The target was a bacterial acyltransferase.

Target sequence: MNHEPDDYFSYREAEPIEIGDNCWLGANSIILPAVRLGQHTVVAAGSVVTKSFPEGDVVIGGNPARVIKTLGPYRGNK

Starting minibinder: SPLRVLQELLSLLQKYRPRKVIIELKDGKWRITFNASNLSDKEVDRLESDLRKIAEEQDVKIYAEFKGPDGEIIRIFEN

Predicted starting complex, target first:
């Protein structure tokens, strides 16, 4: 029985988890389904990411994760 | 459990640090796209081996595409 996806994540299972370019996931962090992280997103260790941060260029942390610091624009493509 | 499988998959991202990852569980199957343009062939081999280990230990189906710098598929894993 595939119980947990139907009970816990059923509303959001159709949407993938997307981790953009130049992201860093700190140790023991948790990313829930349907979360999209924009490029240059740093997830502090031990964070629980329950919503998307699609604009990127941020440090997020905590449970639930929130923006701790804004970063400069990522310029990995030129 | 799906949450436990997801956590194991995310731990691989912390270990190998591919450039971009998309993870989806749909119709009982895990579908993953890795941008592996920053990984050596040996690192891709190890990541693929770790995916197989997760699939076997958790008794789940995994399909994963590894993409190069231009978005081309350079490797496919499917158990």
């Amino acid at each position: 029985m595939n119980h947990e996806p139907d009970d816990y994540f059923s509303y959001r299972e159709a949407e993938p988890i997307e981790i953009g370019d130049n992201c860093w996931l700190g140790a023991n962090s948790i990313i829930l389904p349907a979360v999209r992280l924009g490029q240059h997103t740093v997830v502090a260790a031990g964070s629980v990411v329950t919503k998307s941060f699609p604009e990127g260029d941020v440090v997020i942390g905590g449970n639930p994760a929130r923006v701790i610091k804004t970063l400069g624009p990522y310029r990995g493509n030129k | 459990s799906p949450l436990r499988v997801l956590q194991e998959l995310l731990s691989l991202l912390q270990k190998y640090r591919p450039r971009k990852v998309i993870i989806e569980l749909k119709d009982g199957k895990w579908r993953i796209t890795f941008n592996a343009s920053n990984l050596s062939d040996k690192e891709v081999d190890r990541l693929e081996s770790d995916l197989r280990k997760i699939a076997e230990e958790q008794d789940v189906k995994i399909y994963a595409e590894f993409k190069g710098p231009d978005g081309e598929i350079i490797r496919i894993f499917e158990n």

All structures and outcomes below were computational predictions, not experimental measurements.

## Step 1: positions 3 and 17

The binder received lysine in place of Leu3 and leucine in place of Arg17, which had rested against target Phe9 and Trp24, respectively. Predicted affinity fell, and the starting design remained the incumbent. The variant could not be placed reliably, leaving the cause unresolved.

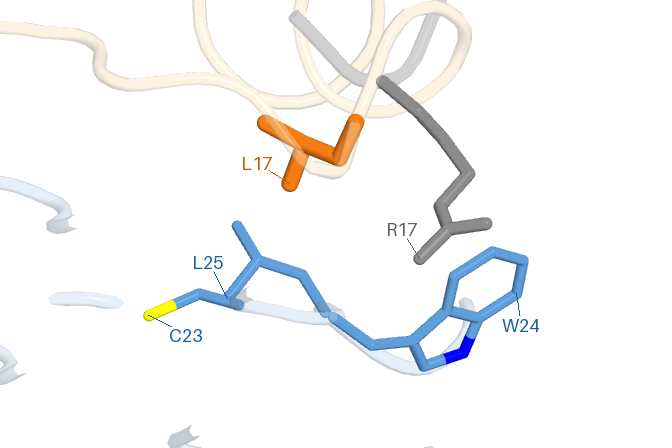
Leucine (orange) in place of binder Arg17 (gray), with target Cys23, Trp24 and Leu25 (blue). In every panel, a dashed line is a polar contact in that particular model; the text follows the consensus of the predictions, so the two can differ.

## Step 2: positions 20 and 25

Glutamate was put in place of both binder Lys20, which grazed target Ile19 and Gly20, and binder Leu25, which grazed target Glu13. Predicted affinity held level, and neither substitution was kept. Glu20 settled against target Gly20, Glu25 made no persistent contact, and binder Ile22 lost its packing against target Pro16.

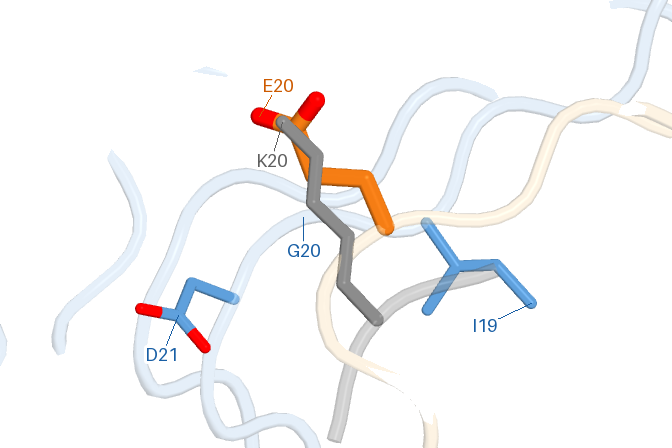
Glutamate in place of binder Lys20, with target Ile19, Gly20 and Asp21.

## Step 3: positions 2 and 7

The binder's first helix took alanine in place of Pro2, which lacked stable contacts, and of Gln7, which brushed target Ile30. The pair was predicted to be tolerated but was not adopted. Ala2 skimmed target Phe9, Ala7 had no lasting partner, and binder Arg19 stopped packing against target Asp21. Both original residues seemed dispensable.

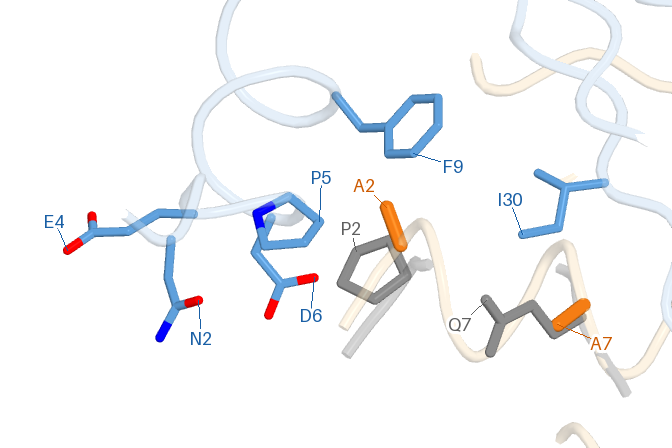
Alanines in place of binder Pro2 and Gln7, with target residues including Phe9 and Ile30.

## Step 4: position 20

Arginine was tried in place of binder Lys20, which lightly touched target Ile19 and Gly20. Predicted affinity barely moved, and lysine stayed. Arg20 formed a salt bridge with target Glu18, perhaps offset by the cost of removing water from both charges.

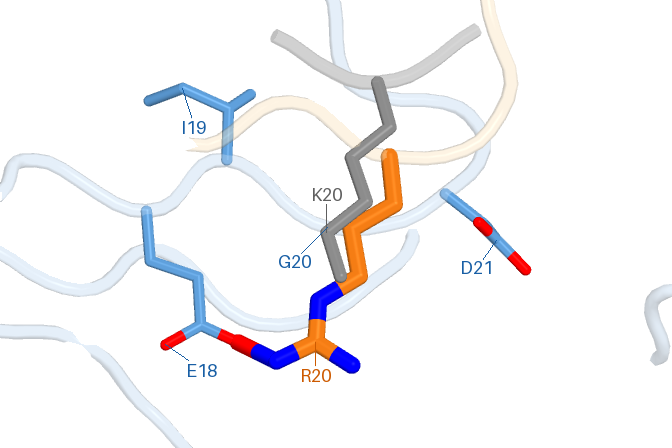
Arginine in place of binder Lys20, with target Glu18 through Asp21.

## Step 5: positions 13 and 23

The binder took phenylalanine in place of Leu13, which packed against target Ile19, and leucine in place of Ile23, which shared a backbone hydrogen bond with target Ile17. Predicted affinity rose, making this the incumbent. Leu23 kept that bond and added packing against the same residue, while Phe13 had no consistent contact in this model. Leucine's different branching may have fitted better, although neither substitution was tested alone.

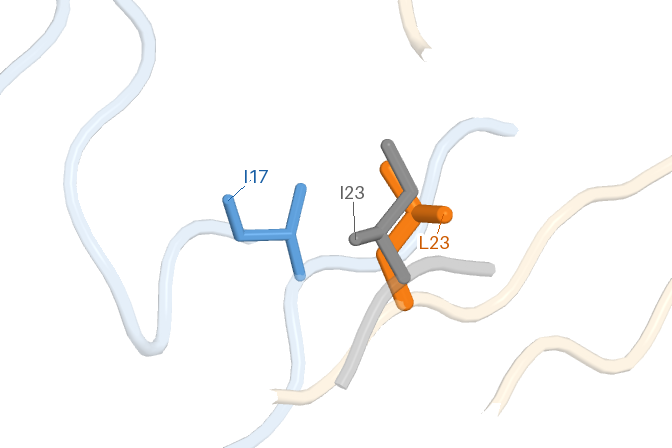
Leucine in place of binder Ile23, with target Ile17.

## Step 6: positions 19 and 23

The binder's first strand received glutamine in place of Arg19 and lysine in place of Leu23. Arg19 had held target Asp21 through packing, a backbone hydrogen bond and a salt bridge, while Leu23 engaged target Ile17. Predicted affinity decreased sharply, and both were discarded. No dependable binding mode emerged; losing the salt bridge or bringing charge against a nonpolar side chain could have been responsible.

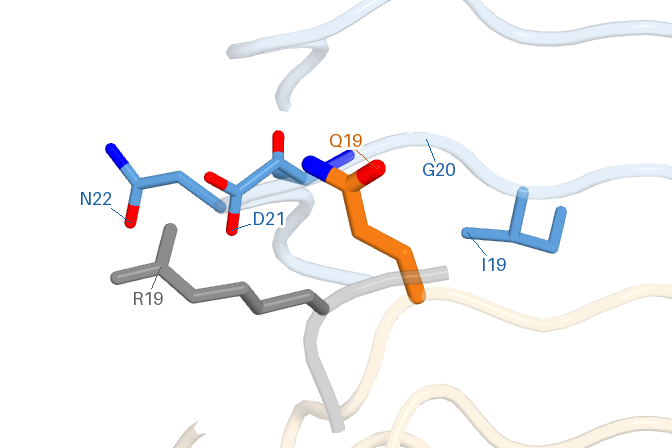
Glutamine in place of binder Arg19, overlaid on the earlier pose, with target Ile19 through Asn22.

## Step 7: positions 17 and 28

The binder's loops took lysine in place of Arg17, which touched target Trp24 and hydrogen-bonded to the backbone of target Cys23, and arginine in place of the noncontacting Gly28. Predicted affinity was essentially unchanged, so the incumbent stood. Lys17 kept only the tryptophan contact, and Arg28 found no partner. Binder Pro2, Leu25 and Trp30 gained packing against target Phe9, possibly compensating.

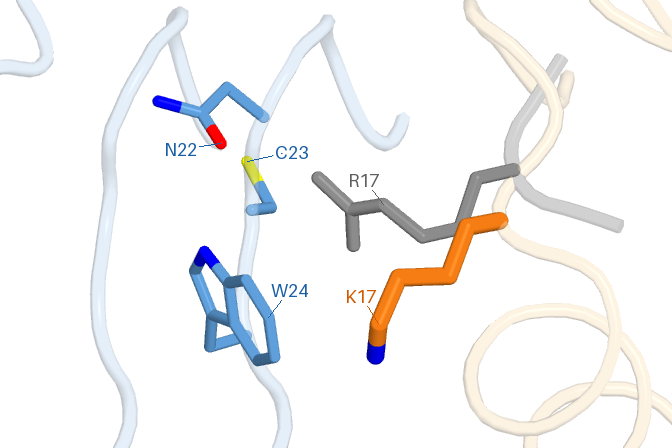
Lysine in place of binder Arg17, with target Asn22, Cys23 and Trp24.

## Step 8: position 43

The binder's second helix received aspartate in place of Glu43, which had no stable target contact. This was predicted to be tolerated but was not retained. Asp43 likewise stayed off the interface, which probably explained the result.

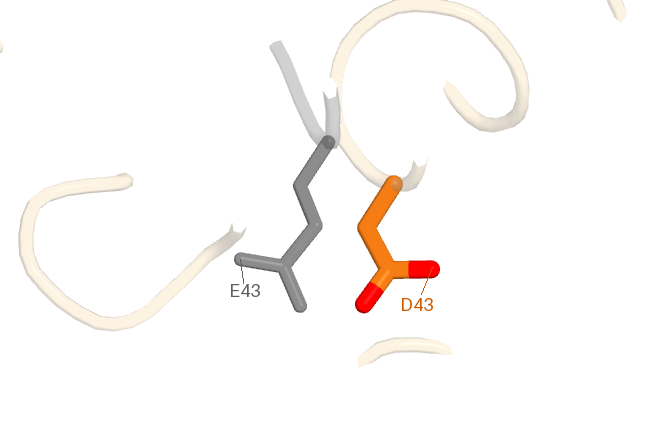
Aspartate in place of binder Glu43, with no target residue near enough to draw.

## Step 9: positions 19, 21, 24 and 27

This variant carried tyrosine in place of Arg19, proline in place of Val21, histidine in place of Glu24 and serine in place of Asp27. The first three had engaged target Asp21, Ile19 and Pro16, respectively, while Asp27 had no steady partner. It was inferior by the score and was dropped. Its placement was uncertain, but proline lacks an amide hydrogen and may have disrupted backbone pairing with target Ile19, and tyrosine could not preserve the salt bridge.

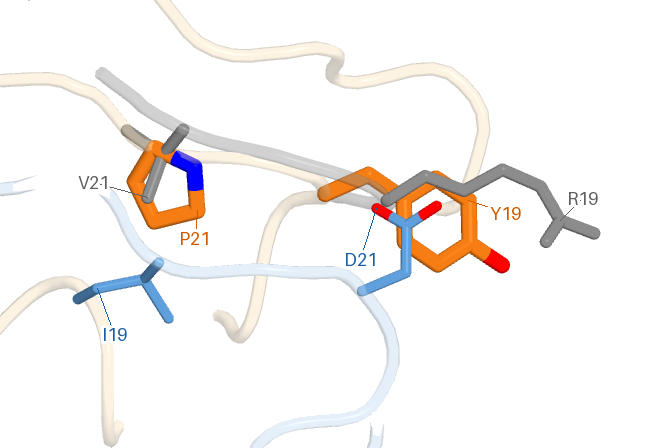
Tyrosine and proline in place of binder Arg19 and Val21, with target Ile19 and Asp21.

## Step 10: positions 10 and 21

The binder received arginine in place of Leu10, which lay against target Leu25 and Ile31, and glutamate in place of Val21, whose backbone paired with target Ile19. The combination was predicted to be severely damaging and was rejected. No reliable complex was obtained, plausibly because this hydrophobic surface accommodated charges poorly.

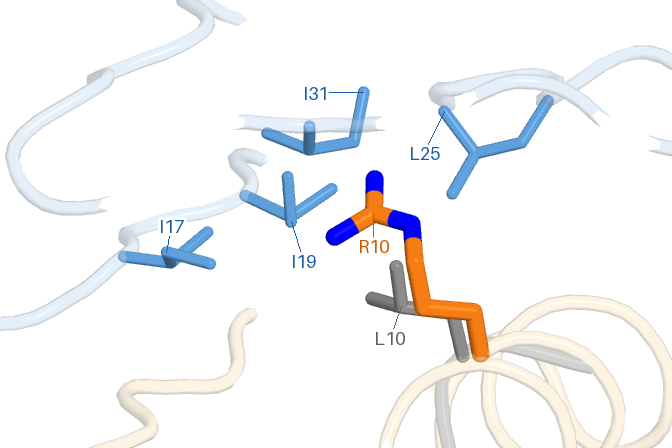
Arginine in place of binder Leu10, overlaid on the earlier pose, with target Ile17, Ile19, Leu25 and Ile31.

## Step 11: position 6

Glutamine was introduced in place of binder Leu6, which packed against target Phe9 and Ile17. Predicted affinity increased greatly, and the variant became the incumbent. Gln6 still touched target Ile17 and added a hydrogen bond to the backbone of target Ile31. Binder Pro2 and Lys20 also gained packing against target Phe9 and Glu18, respectively. The amide probably satisfied a backbone polar group that leucine could not.

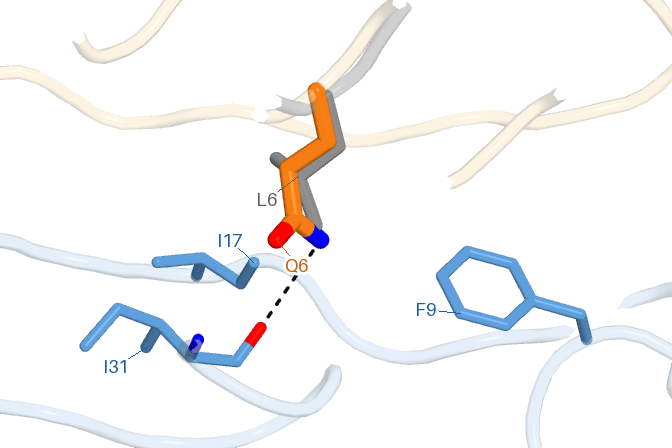
Glutamine in place of binder Leu6, with target Phe9, Ile17 and Ile31.

## Step 12: positions 10 and 21

The binder took phenylalanine in place of Leu10, which contacted target Leu25 and Ile31, and leucine in place of Val21, which packed and backbone-paired with target Ile19. The pair was expected to enhance affinity and was carried forward. Both positions kept their partners, while binder Leu23 regained packing against target Ile17 and binder Gln6 lost it. One or both larger side chains may have filled the hydrophobic interface more completely.

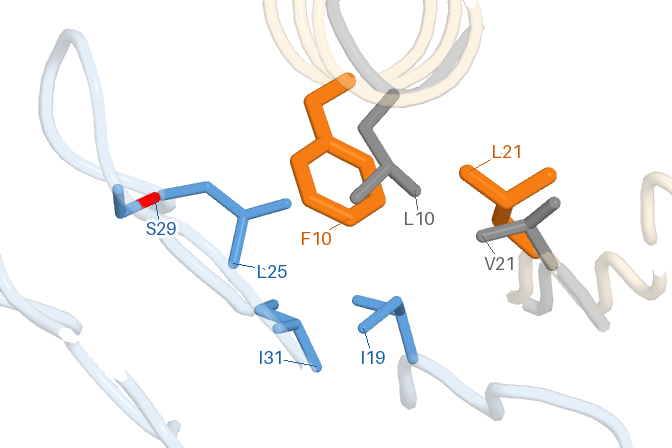
Phenylalanine and leucine in place of binder Leu10 and Val21, with target Ile19, Leu25, Ser29 and Ile31.

## Step 13: positions 14, 17, 23 and 25

The binder substitutions were tyrosine in place of Gln14, aspartate in place of Arg17, methionine in place of Leu23 and tryptophan in place of Leu25. Gln14 and Arg17 had both touched target Trp24 and hydrogen-bonded to the target backbone at Leu25 and Cys23, respectively. Binder Leu23 had engaged target Ile17, and binder Leu25 grazed target Ala14. Predicted affinity fell steeply, leaving the incumbent unchanged. Without a trustworthy pose, loss of the two hydrogen bonds was only a possible explanation.

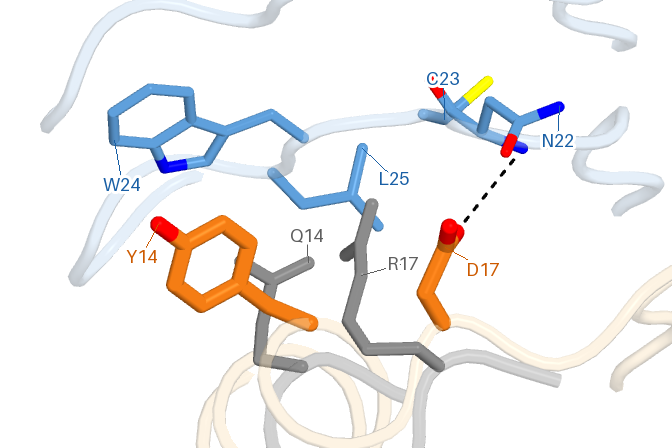
Tyrosine and aspartate in place of binder Gln14 and Arg17, with target Asn22 through Leu25.

## Step 14: positions 3 and 10

The binder received tyrosine in place of Leu3, then resting on target Ile30, and leucine in place of Phe10, which covered target Leu25 and Ile31. Predicted affinity decreased, and neither was kept. Tyr3 retained its partner, but Leu10 exchanged target Leu25 for target Ile17. Among other shifts, binder Gln14 and Leu23 lost packing against target Trp24 and Ile17, respectively. This suggested that the ring at position 10 mattered, though Tyr3 could also have contributed.

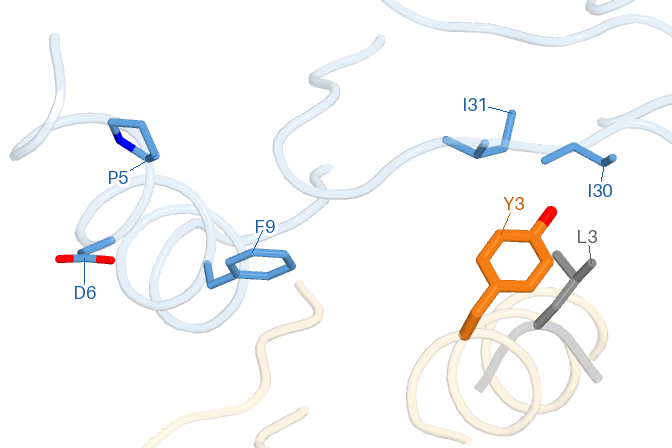
Tyrosine in place of binder Leu3, with target residues including Phe9, Ile30 and Ile31.

## Step 15: positions 3 and 19

Isoleucine went in place of binder Leu3, which touched target Ile30, and lysine in place of binder Arg19, the partner of target Asp21. The variant was comparable by the score and was not adopted. Ile3 additionally reached target Phe9, and Lys19 reproduced arginine's contacts, suggesting that either positive side chain served.

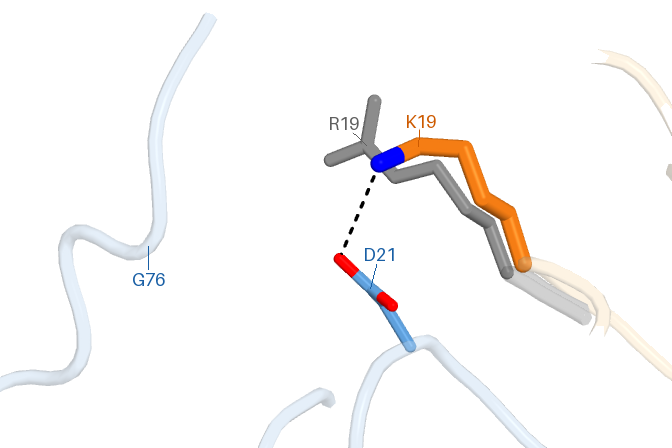
Lysine in place of binder Arg19, with target Asp21 and Gly76.

## Step 16: position 10

Tyrosine was tested in place of binder Phe10, which sat against target Leu25 and Ile31. Predicted affinity stayed about level, and phenylalanine remained. Tyr10 made the same contacts, so the hydroxyl appeared to matter little.

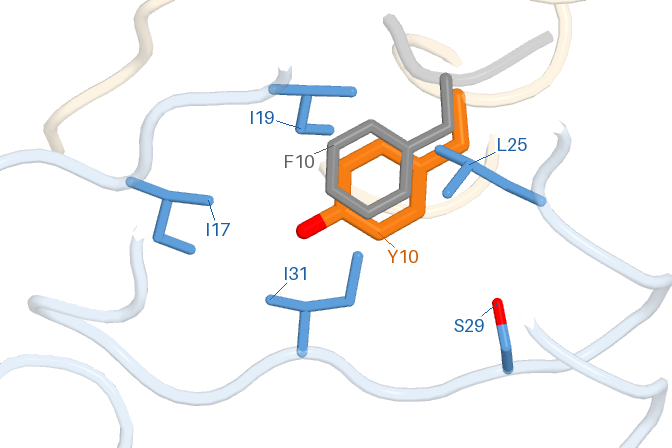
Tyrosine in place of binder Phe10, with target Ile17, Ile19, Leu25, Ser29 and Ile31.

## Step 17: positions 6 and 13

The binder took lysine in place of Gln6, which hydrogen-bonded to target Ile31, and methionine in place of Phe13, by then packed against target Ile19, Cys23 and Leu25. The pair was expected to reduce affinity and was set aside. Lys6 kept the bond, but Met13 reached only target Ile19. Binder Leu3 and Leu21 also lost packing, although binder Phe10 gained target Ile17. Reduced hydrophobic coverage or the added charge may have been responsible.

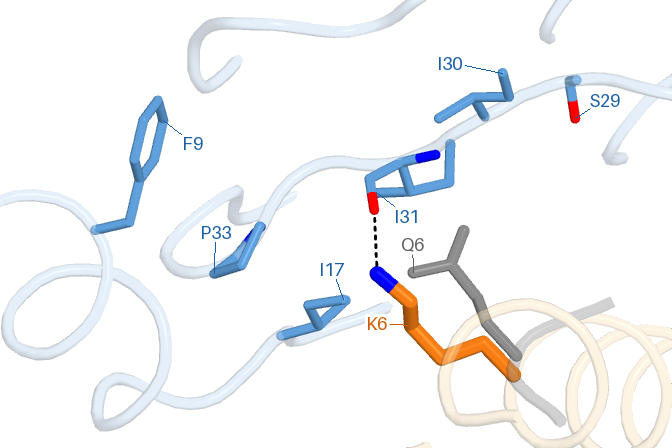
Lysine in place of binder Gln6, with target residues including Phe9, Ile17, Ile30 and Ile31.

## Step 18: positions 9, 14, 23 and 35

This variant carried isoleucine in place of Leu9, asparagine in place of Gln14, methionine in place of Leu23 and aspartate in place of Asn35. Gln14 had engaged target Trp24 and Leu25, and Leu23 target Ile17; the others lacked stable contacts. The set was predicted to be advantageous and became the incumbent. Asn14 and Met23 preserved the packing and hydrogen bonds, Ile9 and Asp35 stayed unengaged, and binder Arg17 gained a hydrogen bond to target Asn22. That bond may have helped, but no single substitution could be credited.

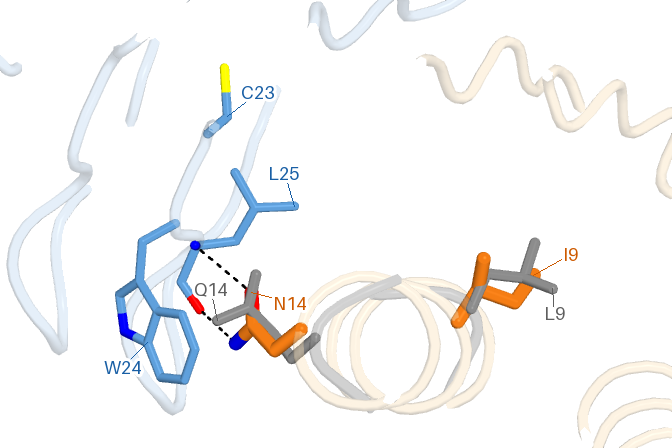
Asparagine and isoleucine in place of binder Gln14 and Leu9, with target Cys23, Trp24 and Leu25.

## Final design and target preferences

The step 18 design was the best overall, far superior to the start by the score, with a confidently modelled interface. It carried Gln6, Ile9, Phe10, Phe13, Asn14, Leu21, Met23 and Asp35.

Final sequence: SPLRVQQEIFSLFNKYRPRKLIMELKDGKWRITFDASNLSDKEVDRLESDLRKIAEEQDVKIYAEFKGPDGEIIRIFEN

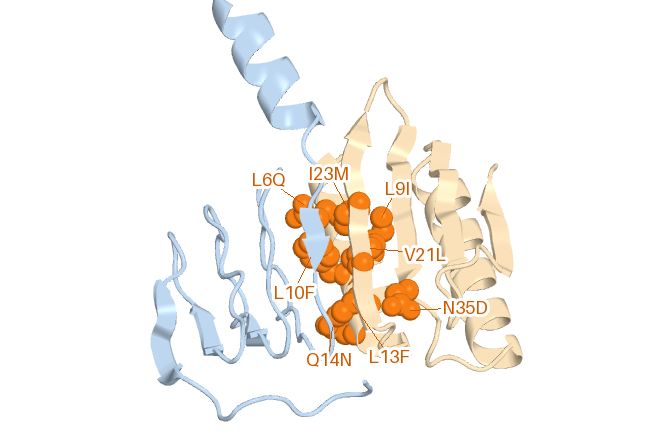
The final complex, with the target pale blue, the binder pale orange and side chains differing from the start as orange spheres.

The predictions favored a binder strand whose positions 19, 21 and 23 paired backbone to backbone with target Asp21, Ile19 and Ile17. Arginine or lysine suited position 19, leucine position 21, and leucine or methionine position 23. On the helix, the favored designs covered target Ile19, Cys23, Leu25 and Ile31 with phenylalanine or tyrosine at 10 and phenylalanine at 13, and met target Ile30 with leucine or isoleucine at 3. Around this nonpolar core, polar side chains bonded to the target backbone: asparagine or glutamine at 14, arginine at 17, and glutamine at 6, the only substitution to raise predicted affinity when tested alone.

The predictions disfavored variants with charges at binder positions 10, 21 or 23, proline at 21, no positive charge at 17 or 19, or the rings removed from 10 or 13. Those changes were always accompanied by others, so each was a likely rather than a proven liability.